The binder covers a patch of β-strands and adjoining loops on an immunoglobulin V-set domain-containing protein from Catarrhini. Isoleucine, leucine, methionine and aromatic side chains lie there alongside threonines and a few charged residues.

The target sequence is: MGPLSASLLIFWNSPTTAQVTIEAQPTKVSEGKDVLLLVHNLPKNIAGYIWYKGQIMDLQHYITAYTTDTEMILFGPAYSGRETVYSNASLLIQSVTKNDTGSYTIQIIKRGHRTEGVTGHYTLY

The binder is a 115-residue nanobody that starts as: QLQLVESGGGLVQAGGSMRLSCAASRNISNYAVGWHRQAPGKQRELVAKIYGDFTYYADSVKGRFTISRDNTKNTVYLQMNSLKVEDTAVYYCAANTVRDFESYWGQGTQVTVSS

Computed backbone of the complex, before any changes:
């Protein structure tokens, strides 16, 4: 990105990233139970999904990723063995513990969109 | 860019075995790598995939096909045993990593199973 691209990002005051909504099922989860994070308002032309633990899209904290064209599932440094990502972007977290509480971020990678993406955030209590 | 070249395809009689190779132009130890196939007039389908210690097989090939990798040779293999006529297809190797999130595909190798 050149200097003009950096200036454009500052101009917007916030990222140009659109957002999706995340619904937890159940809405409140007890320790030892499963929770499914459903993703709504998914855009078209999706290349893949990356789920992160935390609010920052840092690959050192990615949990798992799904690629649509190749149907691959990748596991990151934050993967605990209890998470499953599905083709509809949802994330199942089995046998929830206190360590699972906190923020979760999904990054949706659209085909042909190098300068923007779509994100969603959820905080598990 | 990562390049993938498939080899090992050809003509084989039903009940026979064949081993496909997917040679990568660089180290792929951090990639998820998979085999897909496309029979004439059909959509491409995932057959098998490997990532680290995790493997997956489509139900139609489970127990007959084995995916493996040799990271020292930057190569992923598909061992196909007990081949059936319905396994006839072009087989493609594909790879992904989270860093560039681009899918890399080989050009394909034809497998033809005759009765």
């Amino acid at each position: 990105m050149g200097p003009l691209s950096a200036s454009l990002l500052i101009f917007w005051n916030s990222p140009t990233t659109a957002q999706v909504t995340i619904e937890a099922q159940p809405t409140k989860v007890s320790e030892g139970k499963d929770v499914l994070l459903l993703v709504h308002n998914l855009p078209k032309n999706i290349a893949g999904y990356i789920w992160y633990k935390g609010q920052i899209m840092d690959l050192q904290h990615y949990i798992t990723a799904y690629t649509t064209d190749t149907e691959m599932i990748l596991f990151g440094p934050a993967y605990s063995g209890r998470e499953t990502v599905y083709s509809n972007a949802s994330l199942l977290i089995q046998s929830v513990t206190k360590n699972d509480t906190g923020s979760y971020t999904i990054q949706i990678i659209k085909r042909g969109h190098r300068t923007e993406g779509v994100t969603g955030h959820y905080t598990l209590y | 860019q990562l390049q993938l070249v498939e080899s090992g395809g050809g003509l084989v009689q039903a009940g026979g075995s064949m081993r496909l190779s997917c040679a990568a132009s660089r180290n792929i130890s951090n990639y998820a790598v998979g085999w897909h196939r496309q029979a004439p007039g059909k959509q491409r389908e995932l057959v098998a995939k490997i990532y680290g210690d995790f493997t997956y097989y489509a139900d139609s090939v489970k127990g007959r096909f084995t995916i493996s990798r040799d990271n020292t040779k930057n190569t992923v293999y598909l061992q196909m045993n007990s081949l059936k006529v319905e396994d006839t297809a072009v087989y493609y190797c594909a790879a992904n990593t989270v860093r560039d999130f681009e899918s890399y595909w080989g050009q394909g190798t034809q497998v033809t199973v005759s009765s």

Residues are numbered sequentially along each chain, not by an antibody scheme. All structures and changes in binding are computed, and none is confirmed by measurement. Each mutant is compared with the parent sequence, the best design up to that point, which is replaced only when a mutant improves on it.

Y51R+A94R greatly weakens predicted affinity for the target. In the parent sequence, Tyr51 of CDR2 lies against target Leu74 and Phe75 and hydrogen-bonds to the Phe75 backbone, while Ala94 of CDR3 touches target Thr70. The mutant cannot be placed reliably. Long, charged side chains may suit these sites poorly, but neither mutation can be blamed alone.

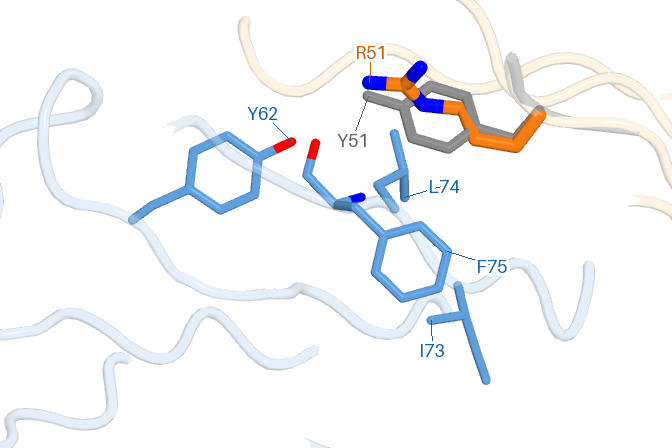
Y51R is laid onto the parent pose near target Tyr62, Leu74 and Phe75, with the old side chain gray, the new one orange and target residues blue. Throughout, dashed lines are the polar contacts of just the one model drawn; a bond that most other predictions lack is treated as absent in the text.

If N96V is applied, binding is expected to stay roughly flat. Asn96 of CDR3 contacts target Thr67, Thr70 and Met72 and hydrogen-bonds to Thr70, whereas valine keeps only Thr67 and Met72. Binder Lys49 also loses its hydrogen bond to the target Glu71 backbone, while binder Tyr51 gains one to target Tyr62, perhaps in compensation.

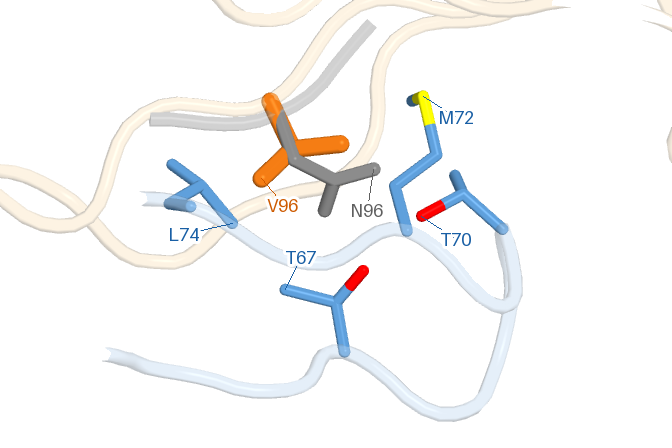
N96V is shown with target Thr67, Thr70, Met72 and Leu74.

If V98A is introduced, binding is predicted to weaken. Val98 of CDR3 rests against target Ile50, Leu59 and Tyr62, and the mutant has no dependable binding geometry. A single methyl group is probably too small to cover this hydrophobic cluster.

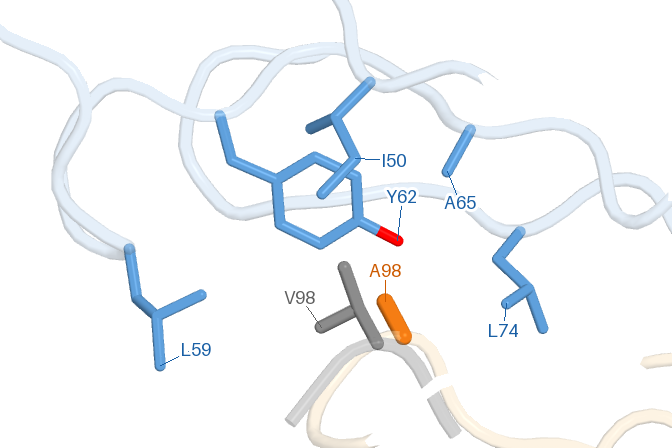
V98A is shown among target Ile50, Leu59 and Tyr62.

Making A94L sends computed binding sharply down. Alanine sits against target Thr70, and with leucine the modelled complex becomes uncertain. Since leucine brings bulk without charge, crowding is a plausible cause.

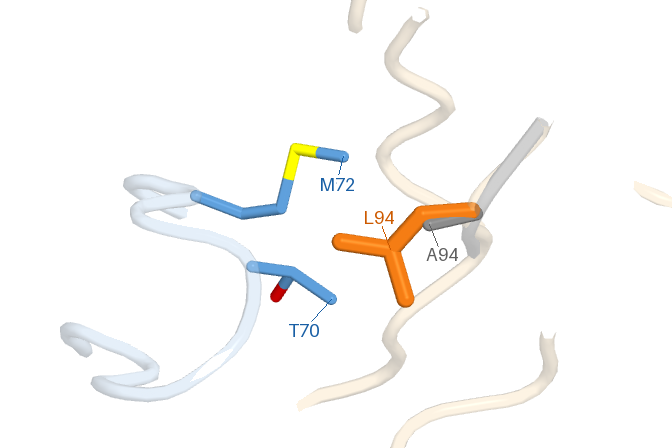
A94L is laid onto the parent pose beside target Thr70 and Met72.

A94Y is predicted to underperform the parent sequence by a wide margin. An aromatic ring replaces the methyl group next to target Thr70, and again no reliable pose emerges. Together with the leucine and arginine mutants, this suggests that there is little room at the base of CDR3.

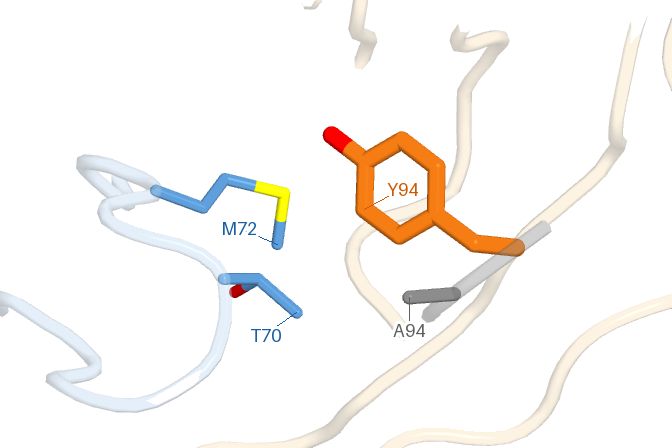
A94Y is shown beside target Thr70 and Met72.

The V98I change seems to help predicted binding. Isoleucine meets the same target residues as valine, namely Ile50, Leu59 and Tyr62. Its extra carbon may fill the space more completely while preserving the β-branched shape. V98I is carried forward.

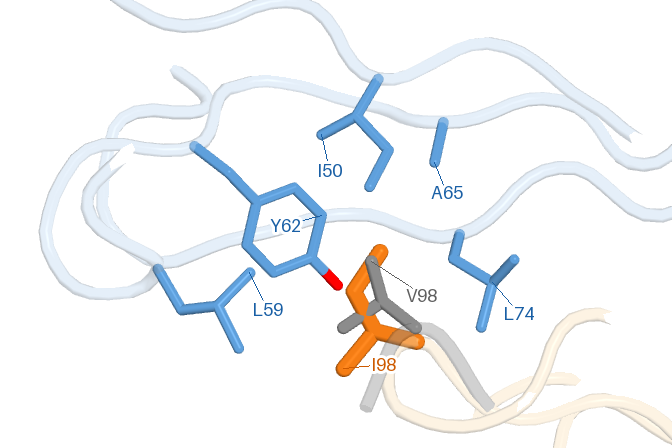
V98I is shown among target Ile50, Leu59 and Tyr62.

N96V, now made alongside Ile98, weakens predicted affinity. Valine again keeps target Thr67 and Met72 but gives up the contact and hydrogen bond with Thr70. Binder Ile98 newly reaches target Leu74, apparently without making up the loss. The cost of this mutation thus seems to depend on its neighbors.

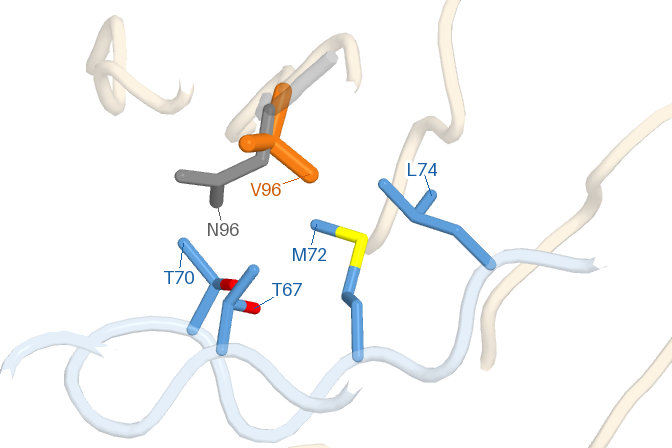
N96V is shown near target Thr67, Thr70, Met72 and Leu74.

If I98T is applied, binding is expected to fall steeply. Isoleucine's fit against target Ile50, Leu59 and Tyr62 gives way to a poorly defined complex. Threonine is also β-branched, but it is shorter, and its hydroxyl is probably costly to bury among nonpolar groups.

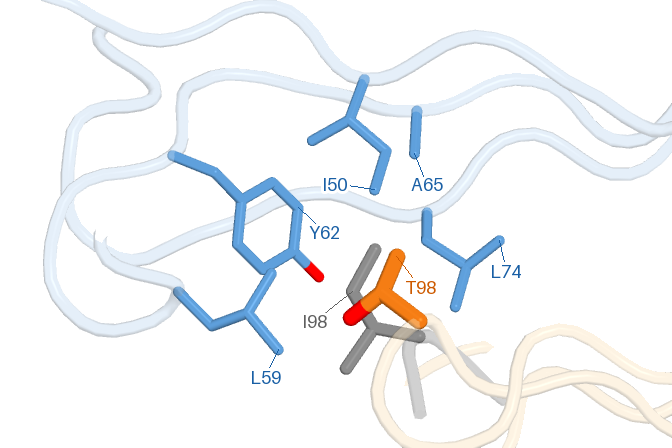
I98T is shown among target Ile50, Leu59 and Tyr62.

If I98F is introduced, modelled binding weakens greatly. Phenylalanine is hydrophobic like the isoleucine it replaces, yet the mutant finds no convincing position on the target. The cluster around target Ile50 appears to select for shape as well, and a rigid ring may not fit.

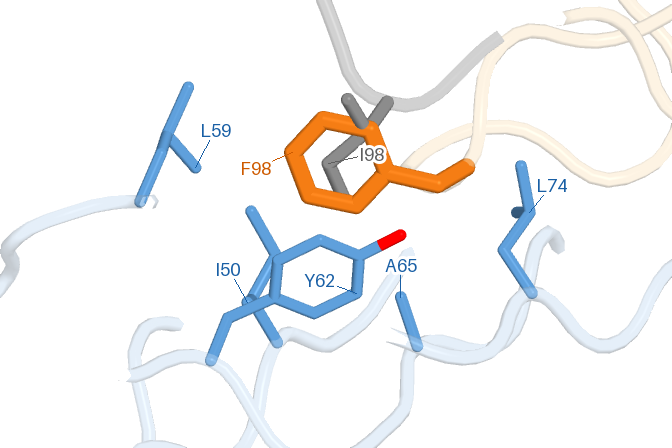
I98F is laid onto the parent pose among target Ile50, Leu59 and Tyr62.

With F54L, predicted binding stays about where it is. Phe54 of CDR2 lies against target Phe75 and Tyr79, and leucine retains only Phe75. The Tyr79 contact therefore seems to add little. The parent sequence keeps Phe54.

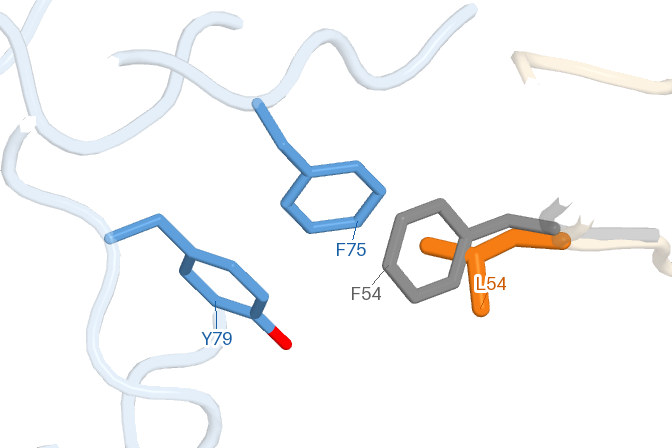
F54L is shown with target Phe75 and Tyr79.

N96R+I98L falls far short of the parent sequence in predicted binding. It replaces both the asparagine bonded to target Thr70 and the isoleucine in the hydrophobic cluster, and no trustworthy complex results. Arginine's size and charge, leucine's different branching, or both could be responsible.

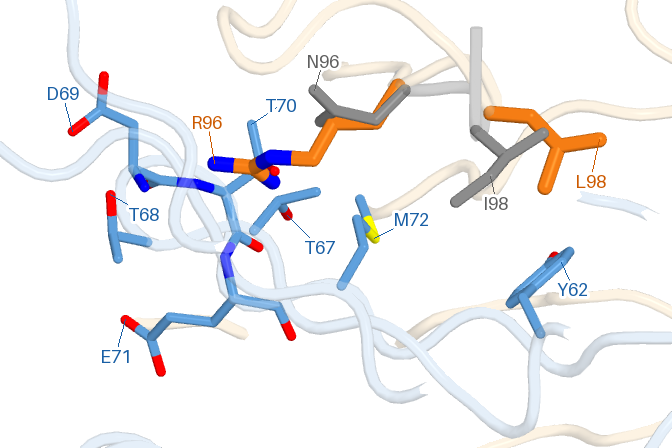
N96R+I98L is laid onto the parent pose near target Tyr62, Thr67, Thr70 and Met72.

The K49G change seems to do little to computed binding. Lys49 of CDR2 contacts target Met72 and hydrogen-bonds to the Glu71 backbone, while glycine makes no lasting contact. Binder Tyr51 also loses its bond to target Phe75, and target Met72 loses binder Asn96 but gains binder Leu46. The contacts do not explain why so much is tolerated. Lys49 is retained.

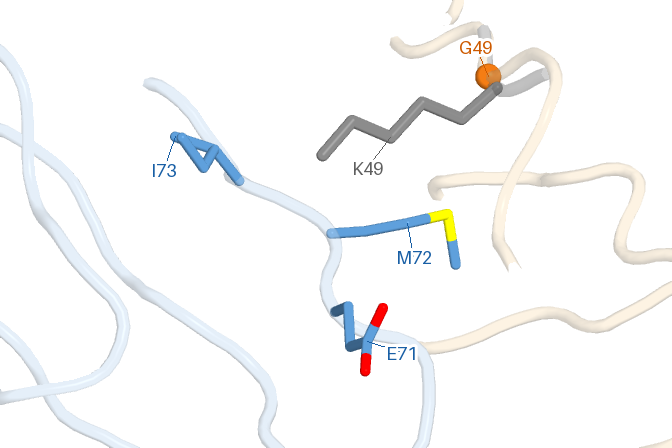
K49G is shown beside target Glu71, Met72 and Ile73.

Y51Q improves predicted affinity. Glutamine preserves tyrosine's contacts with target Leu74 and Phe75, including the hydrogen bond to the Phe75 backbone. Nearby, binder Lys49 moves its hydrogen bond from the backbone of target Glu71 to that of Ile73, and binder Leu46 takes over from Ala32 in touching target Met72. A slimmer polar side chain may let the binder settle better along this strand. Y51Q joins the parent sequence.

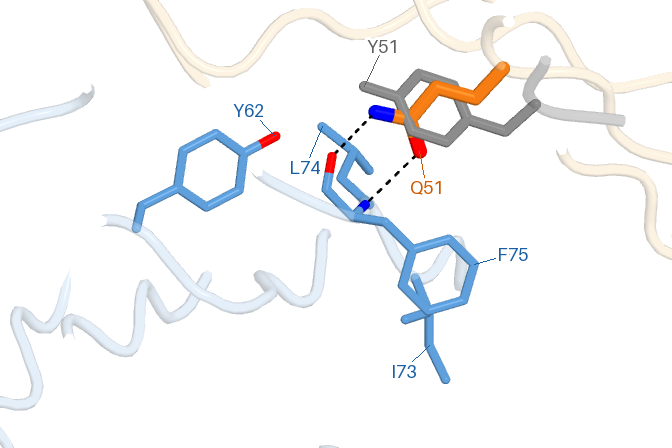
Y51Q is shown with target Ile73, Leu74 and Phe75.

If F101Y is applied, binding is expected to drop sharply. Phe101 of CDR3 lies over target Ala47, Gly48, Ile50, Thr67 and Ile109, whereas the mutant's placement is uncertain. The only addition is a hydroxyl, which may lack either room or a hydrogen-bonding partner.

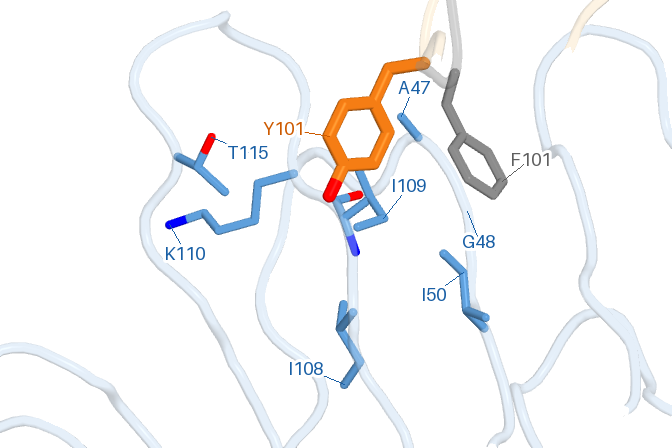
F101Y is laid onto the parent pose near target Ala47, Gly48, Ile50 and Ile109.

If Q51A is introduced, binding is predicted to weaken greatly. Glutamine contacts target Leu74 and Phe75, and the alanine mutant yields no well-defined complex. Tyrosine and glutamine can both reach and hydrogen-bond to the Phe75 backbone, so the loss of that reach and bond is a likely cause.

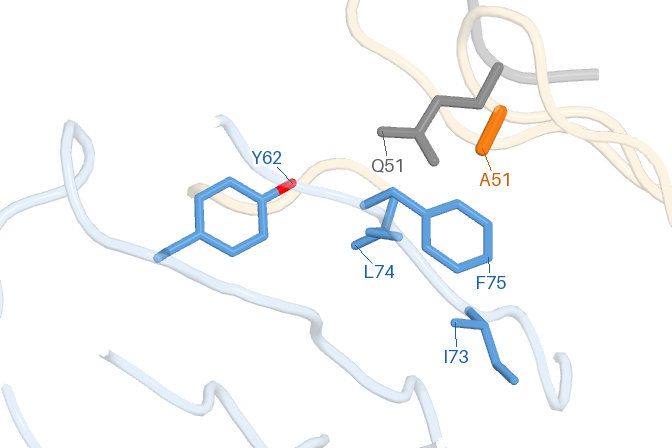
Q51A is shown with target Ile73, Leu74 and Phe75.

Making N96H+I98S drives computed binding far down. Histidine keeps asparagine's contacts, including the hydrogen bond to target Thr70. Serine gives up the packing against target Ile50, Leu59 and Tyr62 and makes only a backbone hydrogen bond to Tyr62, while binder Glu102 gains a salt bridge to target Arg114. Lost hydrophobic burial is the likelier explanation, although the mutations are not tested separately.

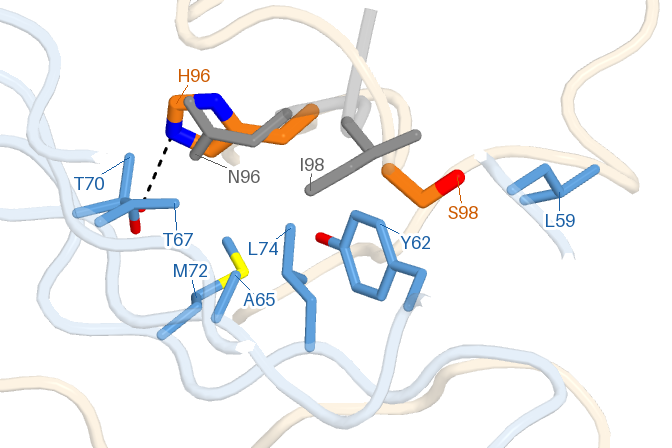
N96H+I98S is shown with target Leu59, Tyr62, Thr67, Thr70 and Met72.

F101L roughly matches the parent sequence in predicted binding. Leucine keeps target Gly48, Ile50, Thr67 and Ile109 and loses Ala47. Binder Glu102 now touches target Arg111 and hydrogen-bonds to the Gly112 backbone, while binder Asn96 stops packing against target Thr70. An aromatic ring seems dispensable here, but the mutation is not carried forward.

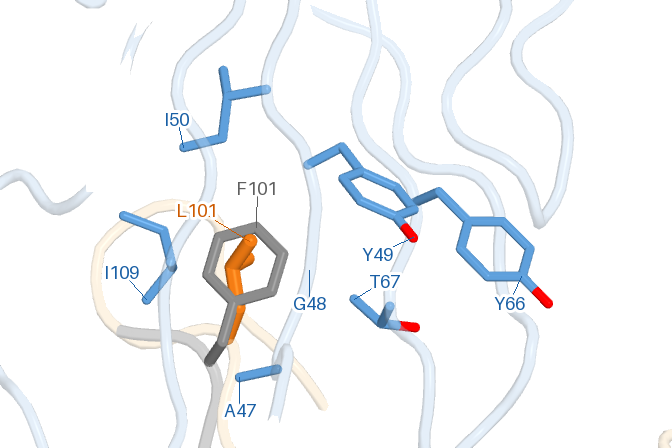
F101L is shown with target Gly48, Ile50, Thr67 and Ile109.

The N96V+F101M change appears to help modelled binding. Val96 trades target Thr70 for Leu74 while keeping Thr67 and Met72, and binder Ile98 also reaches Leu74. Met101 retains target Gly48, Ile50 and Thr67 but not Ala47 or Ile109. Flexible methionine may let the CDR3 side chains pack together more closely. However, F101M is not tested alone, nor is N96V alone with Gln51, so the gain belongs to the pair. Both are carried forward.

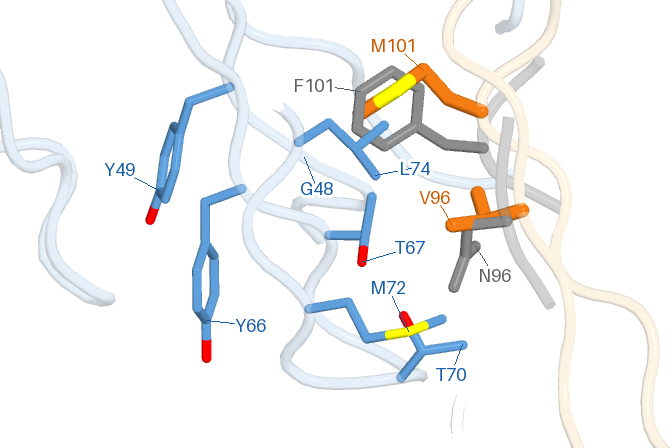
N96V+F101M is shown with target Gly48, Thr67, Thr70, Met72 and Leu74.

Q51Y+D100K greatly weakens predicted affinity. Tyrosine keeps glutamine's contact with target Leu74 and its bond to the Phe75 backbone, and adds packing against Phe75, but binder Val96 loses Leu74. Position 100 of CDR3 only grazes target Arg114, whether as aspartate or lysine. Reversing the earlier gain at position 51 and placing a positive charge near an arginine could each contribute.

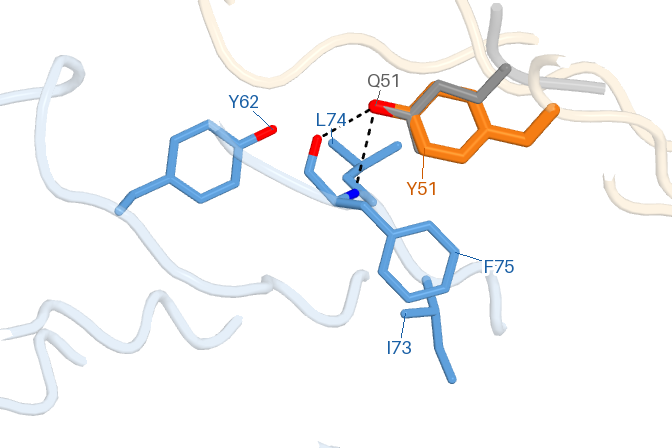
Q51Y is shown with target Tyr62, Ile73, Leu74 and Phe75.

The best design overall carries Y51Q+N96V+V98I+F101M. It has a confidently modelled interface and is predicted to bind far better than the starting nanobody.

Its sequence is: QLQLVESGGGLVQAGGSMRLSCAASRNISNYAVGWHRQAPGKQRELVAKIQGDFTYYADSVKGRFTISRDNTKNTVYLQMNSLKVEDTAVYYCAAVTIRDMESYWGQGTQVTVSS

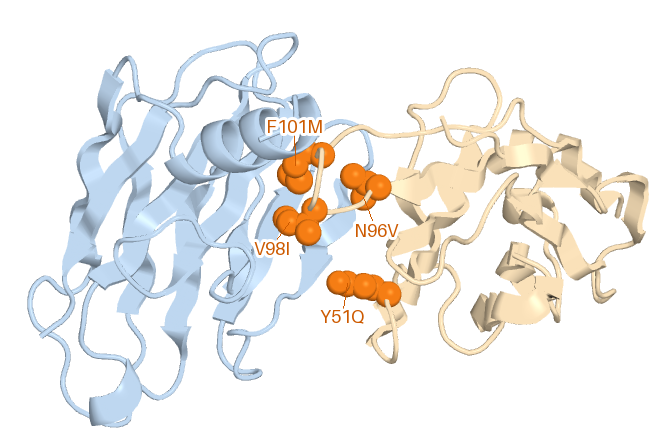
The final complex is shown with the target pale blue, the binder pale orange and the side chains that differ from the start as orange spheres.

The predictions favor a binder that presents medium-sized nonpolar CDR3 side chains to this target. Isoleucine is preferred at binder position 98, against target Ile50, Leu59, Tyr62 and Leu74. Binder Val96 and Met101 are favored as a pair, covering target Gly48, Ile50, Thr67, Met72 and Leu74, although Val96 brings no gain alone. In CDR2, position 51 calls for a side chain that can hydrogen-bond to the target Phe75 backbone, with glutamine preferred to tyrosine. Framework His36 and Trp105 contact target Thr70 but are not varied, while binder positions 49 and 54 tolerate glycine and leucine, respectively.

The predictions disfavor bulk at binder position 94, truncation to alanine at 51, a tyrosine hydroxyl at 101, and small, polar or aromatic side chains at 98.